Interviewer: What surface does the binder cover? The target is large ribosomal subunit protein uL29 from a Planctomycetota bacterium, and the design is an 83-residue minibinder.

Target: MKIDEIDSKTDSELAYDLGQMRKELFDLRFSAVAGSSSNTAQIKVIRRSIARVHTVLHERRSGIHGKAPKQ

Starting design: MSERERRIRFLRQFLLFLRDAKELFAEMPPREGSEEAREKKAKIVALMRRVDPDFRPYTGSPLRDAEDMIRRVEAALRRAEAQ

Modelled complex:
Amino acid sequence: MKIDEIDSKTDSELAYDLGQMRKELFDLRFSAVAGSSSNTAQIKVIRRSIARVHTVLHERRSGIHGKAPKQ
Amino acid sequence: MSERERRIRFLRQFLLFLRDAKELFAEMPPREGSEEAREKKAKIVALMRRVDPDFRPYTGSPLRDAEDMIRRVEAALRRAEAQ
């Protein structure tokens, strides 16, 4: 998820997206453990997207960089 | 790939999975008793039985269960690497 896309979304939309990304990460890691081919590139992409969304939500809650909750 | 190498690969991947699952569960726990919670628990137990066939999942403390599984997989990985 690109930063422009994240910036355009409300806090509720980002919370929903976090939930979906975490479900996908669980499934990808489970598939890797269960003996299916690992998709390490996609795992890295999802982890980075989760980290970016966490950072933006933190900034909005804390008022950092001129951010504020977005509804 | 040898059997030893396959087991080490499995244990390393399972350890990563357990650590991610522990963080995810702590932040966004599935609703207790839900189909999602049951499905995830069943998947994790099935993998854990490949490490320890007699494993019995705890109830009432998912975080403690995750920490116990991580310790068990870490120990199994150390044993496999020492062979």

Designer: It covers a helical face where the target's F26, F30 and V33 form a hydrophobic strip, bordered by R22 and R29. The binder lays two helices against it, with its F17 in the middle and its D20 and E27 pairing with target arginines. All structures and outcomes here are computed, and none is confirmed by experiment.

Interviewer: The binder's M28, in the loop between those helices, touches target G19 and R22. Does M28T strengthen or weaken the complex?

Designer: Neither, by the prediction, so the starting design remains the running best. Threonine makes no lasting contact, which suggests that methionine's contacts add little in this design.

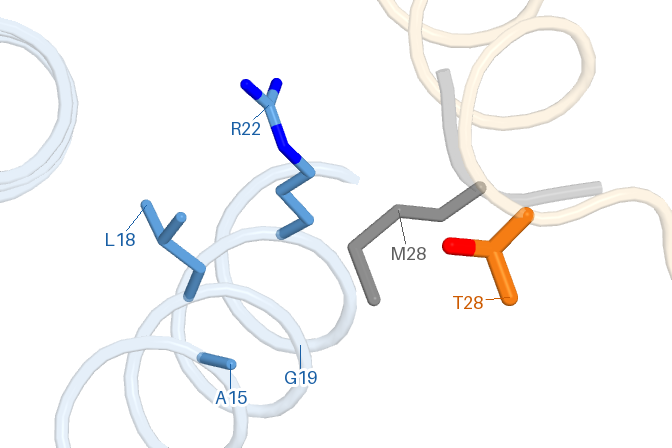
M28T is shown near target A15, L18, G19 and R22, with the old side chain gray, the new one orange and target residues blue. Dashes in these pictures mark polar contacts in a single prediction; the text counts only contacts that most of the models share.

Interviewer: In the binder's second helix, I44 rests against target F26. Following I44F, how does binding compare with the running best?

Designer: It is predicted to be comparable, and I44 stays. Phenylalanine still meets F26, and binder K43 gains a salt bridge to target D27. There seems to be room for a larger hydrophobic group, but no reward for it.

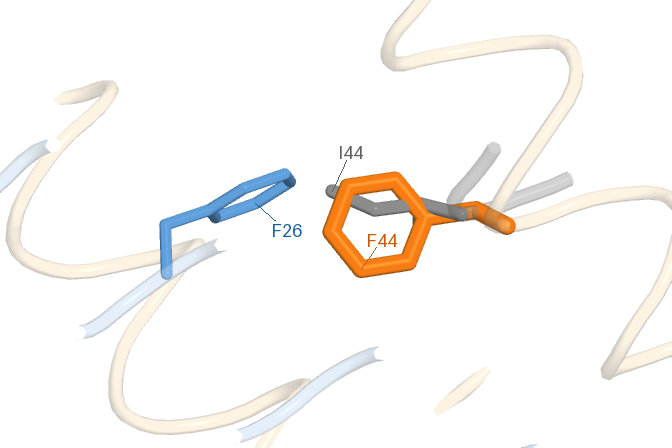
I44F is shown beside target F26.

Interviewer: Binder L47, on the same helix, touches target F30 and V33. Describe how the L47A mutant binds.

Designer: It is expected to bind about as the running best does, so the change is not kept. Alanine loses V33 but still reaches F30, which is apparently enough here.

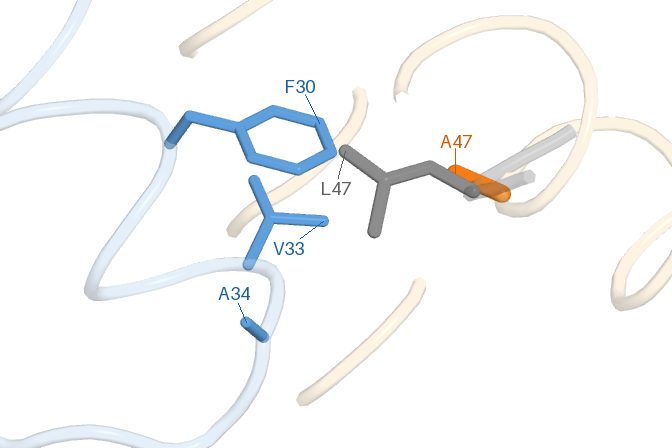
L47A is shown with target F30, V33 and A34.

Interviewer: In the binder's first helix, F10 lies against target V33. Does F10R strengthen or weaken the complex?

Designer: It weakens the predicted complex, and F10 stays. The binder can no longer be placed reliably, so its new contacts are unknown. A charged side chain is probably a poor substitute for an aromatic ring beside valine.

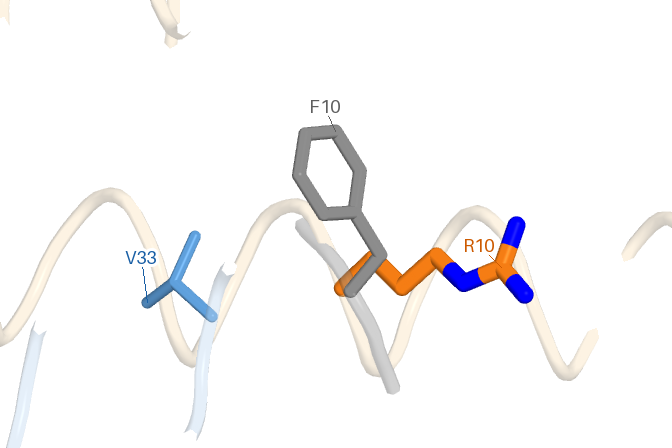
F10R is shown beside target V33.

Interviewer: Binder Q13, a turn along, also touches target V33. How does binding compare after Q13W?

Designer: It is predicted to be worse, and the change is dropped. The binder's position becomes uncertain. The bulky indole may not fit where a slender, polar glutamine does.

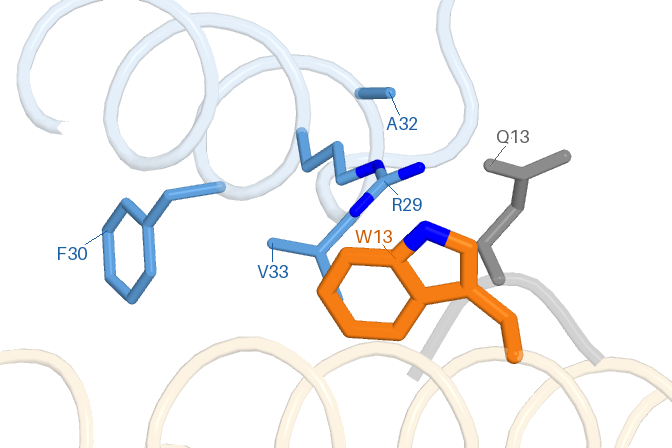
Q13W is shown with target R29, F30, A32 and V33.

Interviewer: R31, in the binder's loop, has no regular partner on the target. Describe how R31K binds.

Designer: More tightly, in the prediction, and it becomes the running best. Lysine keeps the positive charge and has no regular partner either, so the contacts don't explain the gain.

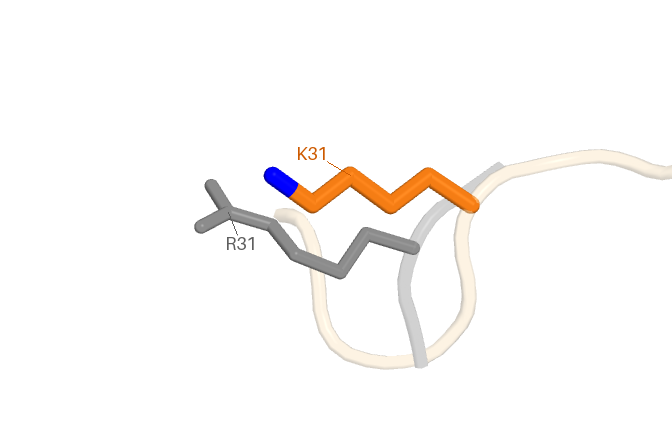
R31K is shown, with no target residue close enough to draw.

Interviewer: With K31 carried forward, take binder F10 again, against target V33. Does F10L strengthen or weaken the complex?

Designer: It greatly weakens the modelled complex, so F10 stays. No dependable arrangement emerges. Leucine is hydrophobic too, so together with the arginine result this suggests that the ring's size or flat shape matters.

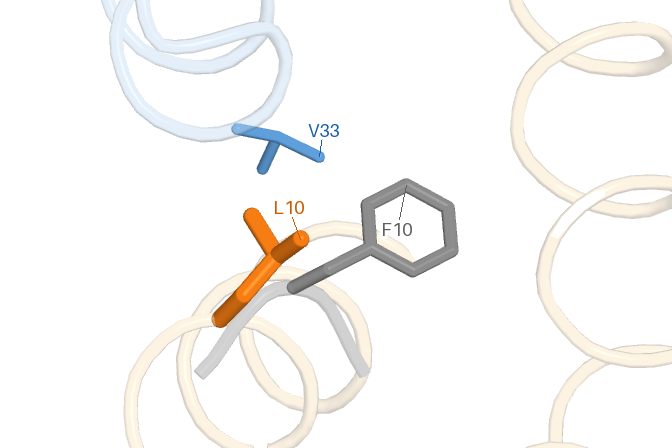
F10L is shown beside target V33.

Interviewer: The binder's loop residue P30 makes no sustained contact with the target. Following P30W, how does the binder compare?

Designer: It is predicted to bind worse, and proline is retained. Tryptophan finds no lasting contact either. Perhaps proline's rigidity helps shape the loop, but the contacts offer no explanation.

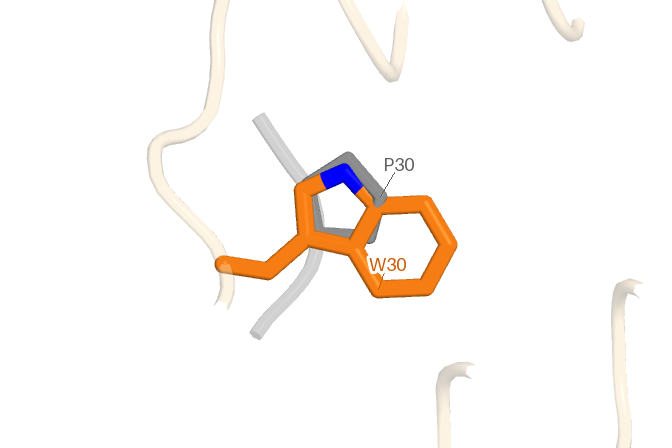
P30W is shown with the old binder laid onto the new pose and no target residue near enough to draw.

Interviewer: Binder F10 and Q13 both lean on target V33. Describe how F10I+Q13A binds.

Designer: Far more weakly, by the prediction, and neither change is kept. The binder has no reliable placement. Losing the ring is a plausible cause, given the other F10 mutants, but its effect can't be separated from that of Q13A.

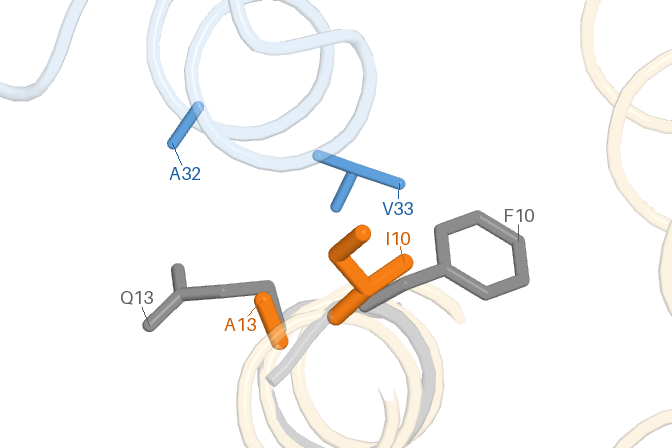
F10I+Q13A is shown with target A32 and V33.

Interviewer: P29, also in the binder's loop, has no consistent target contact. Does P29F strengthen or weaken the complex?

Designer: It weakens it in the prediction, so P29 stays. The new ring finds no steady partner, although binder M28 gains contact with target F26. That doesn't account for the loss; possibly the loop benefits from proline's constraint here too.

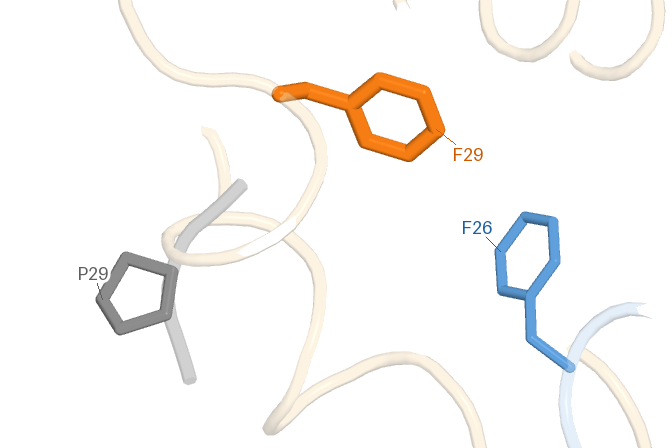
P29F is shown with target F26, the old binder laid onto the new pose.

Interviewer: In the binder's first helix, K22 has no lasting target contact, while E27 currently rests against target H54. How does binding compare following K22R+E27S?

Designer: It is predicted to be better, and both changes enter the running best. Serine hydrogen-bonds to the target's R22, while the binder's own new R22 makes no steady contact. Binder F17 loses its contact with target V33. A small polar group may suit this edge of the site, but neither change can be credited alone.

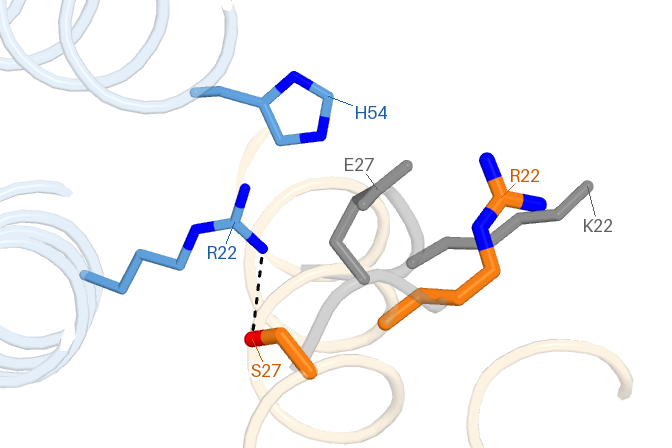
K22R+E27S is shown with the target's R22 and H54.

Interviewer: Binder D20, in the first helix, touches target L25 and forms a salt bridge with target R29. Describe how D20E binds.

Designer: It is expected to bind more weakly, so aspartate stays. Glutamate keeps both interactions and also lies against R29, while target V33 regains binder F17 and loses binder Q13. With the charge unchanged, I infer that the extra length shifts the helix unfavorably.

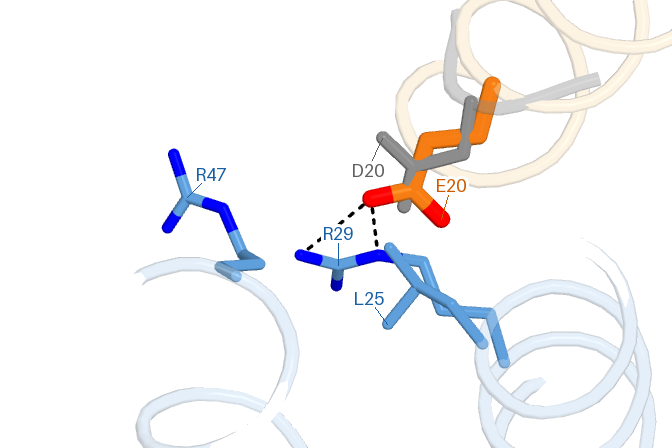
D20E is shown with target L25, R29 and R47.

Interviewer: K40, in the binder's second helix, lies against target F26. Does K40F strengthen or weaken the complex?

Designer: It greatly strengthens the predicted complex and gives a new running best. Phenylalanine touches both F26 and K23 of the target. Binder F17 gains target V33, binder F25 gains target F26, and binder M28 gains target L18. Meanwhile the binder's Q13, L16 and D20 lose their packing against target V33, R29 and L25, respectively. An aromatic ring probably covers F26 better than lysine does, and it removes a positive charge near the target's R22 and K23.

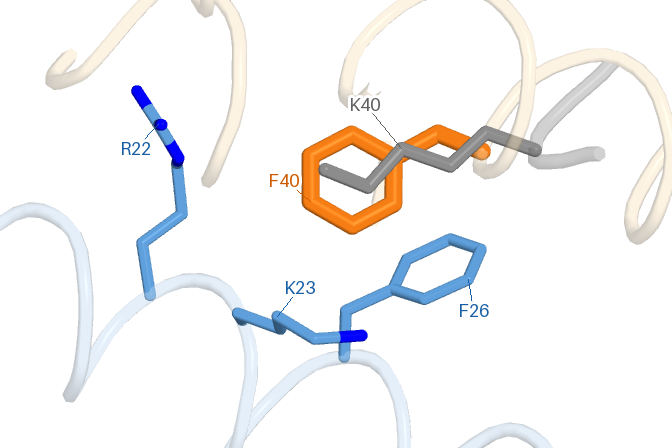
K40F is shown with target R22, K23 and F26.

Interviewer: Binder Q13 now only grazes target A32 and V33, and binder I44 still meets target F26. Following Q13E+I44V, how does the binder compare?

Designer: It is predicted to bind far worse, and the pair is discarded. Its placement is too uncertain to read contacts from. The added charge, the smaller hydrophobic side chain or both could be responsible.

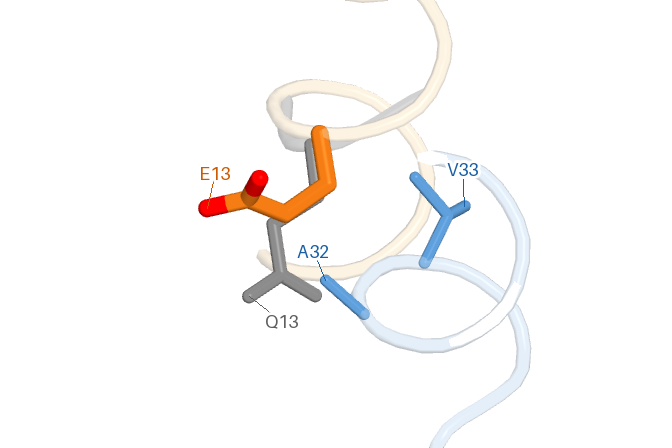
Q13E is shown with target A32 and V33, the mutant laid onto the earlier design's pose.

Interviewer: Describe how I44V binds on its own, changing only that neighbor of target F26.

Designer: Far more weakly than the running best, in the prediction, so I44 stays. Valine touches target F30 instead of F26. Binder Q13 and A21 gain target V33 and F26, respectively, but binder M28 loses target I50, binder F40 loses target K23, and the backbone of binder P29 loses its hydrogen bond to target R22.

Since phenylalanine is tolerated in the starting design, this position probably needs enough reach to meet F26. Valine alone could account for the double mutant's loss, which leaves the effect of Q13E unknown.

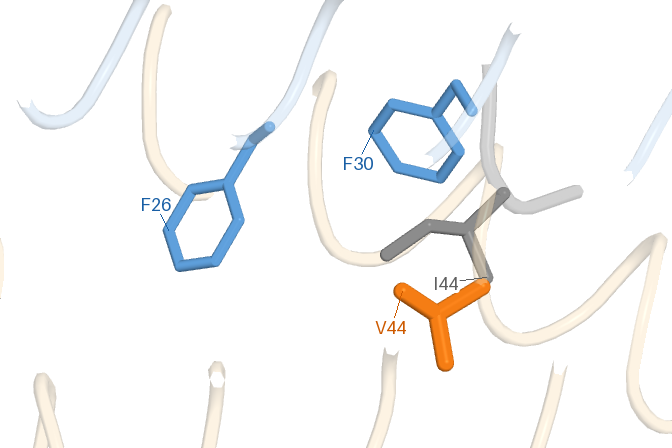
I44V is shown with target F26 and F30.

Interviewer: Binder L47 now touches target F30, V33 and A34. Does L47I strengthen or weaken the complex?

Designer: It sharply weakens the computed complex, and leucine is kept. No trustworthy binding position emerges. Alanine is tolerated in the starting design, so the trouble may be isoleucine's branching next to the helix backbone, though the two changes are made in different backgrounds.

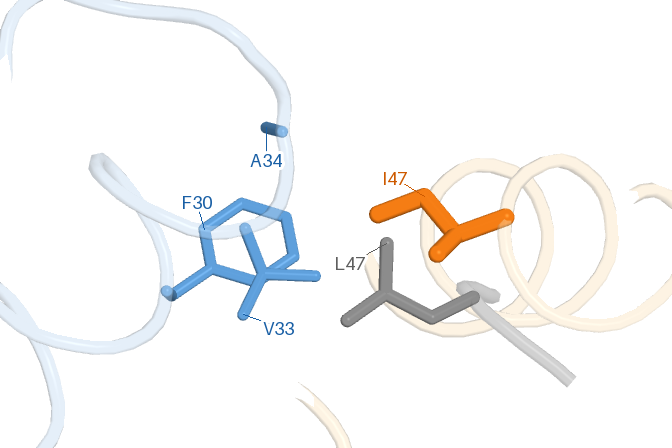
L47I is shown with target F30, V33 and A34.

Interviewer: Binder F25, in the first helix, touches target F26. Binder M28 now contacts target L18, R22, I50 and H54, with a backbone hydrogen bond to that arginine. Describe how F25D+M28L binds.

Designer: It is predicted to bind far more weakly, and neither change is adopted. The binder can't be positioned with confidence. Aspartate would put a charge against an aromatic ring, and leucine may lack methionine's reach. The two aren't separated, and the neutral M28T result comes from a design where methionine is less engaged.

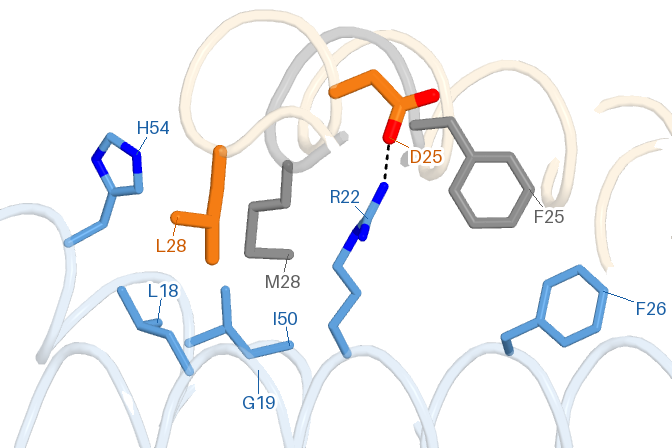
F25D+M28L is shown with target L18, G19, R22, F26, I50 and H54.

Interviewer: Which design is best overall?

Designer: The one carrying K22R+E27S+R31K+K40F. It is predicted to bind far better than the start, with a confidently modelled interface.

Final design: MSERERRIRFLRQFLLFLRDARELFASMPPKEGSEEAREFKAKIVALMRRVDPDFRPYTGSPLRDAEDMIRRVEAALRRAEAQ

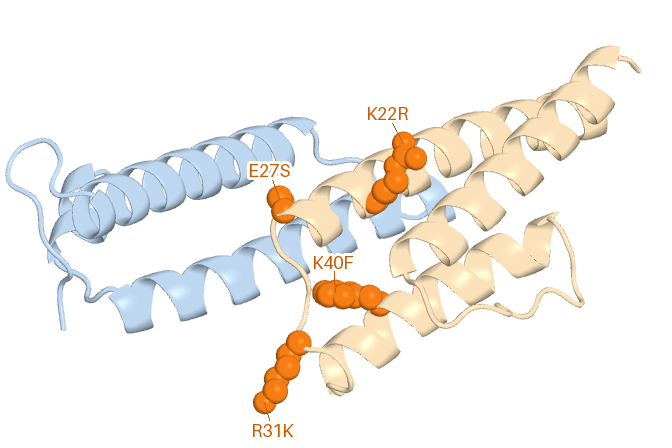
The whole final complex is shown with the target pale blue, the binder pale orange and the side chains that differ from the start as orange spheres.

Interviewer: What does this target want from a binder?

Designer: The predictions favor well-fitted hydrophobic cover over the target's F26, F30 and V33. Binder F17 spans that strip, while L24, F25, F40 and I44 gather around target F26. On the binder, an aromatic ring is favored at positions 10 and 40, a hydrophobic side chain longer than valine at 44, and leucine over isoleucine at 47. Binder F14 adds cover at target V33, and M28 extends toward target L18 and I50.

Around the rim, the favored design gives the target's charges polar partners. The short binder D20 pairs with target R29, binder K43 with target D27, and binder E36 and the loop backbone with target R22.

The predictions argue against tryptophan at binder position 13, a longer acid at 20, and large aromatics in place of the loop prolines. They also advise caution with conservative swaps, since among these hydrophobic side chains, length and branching appear to matter a great deal.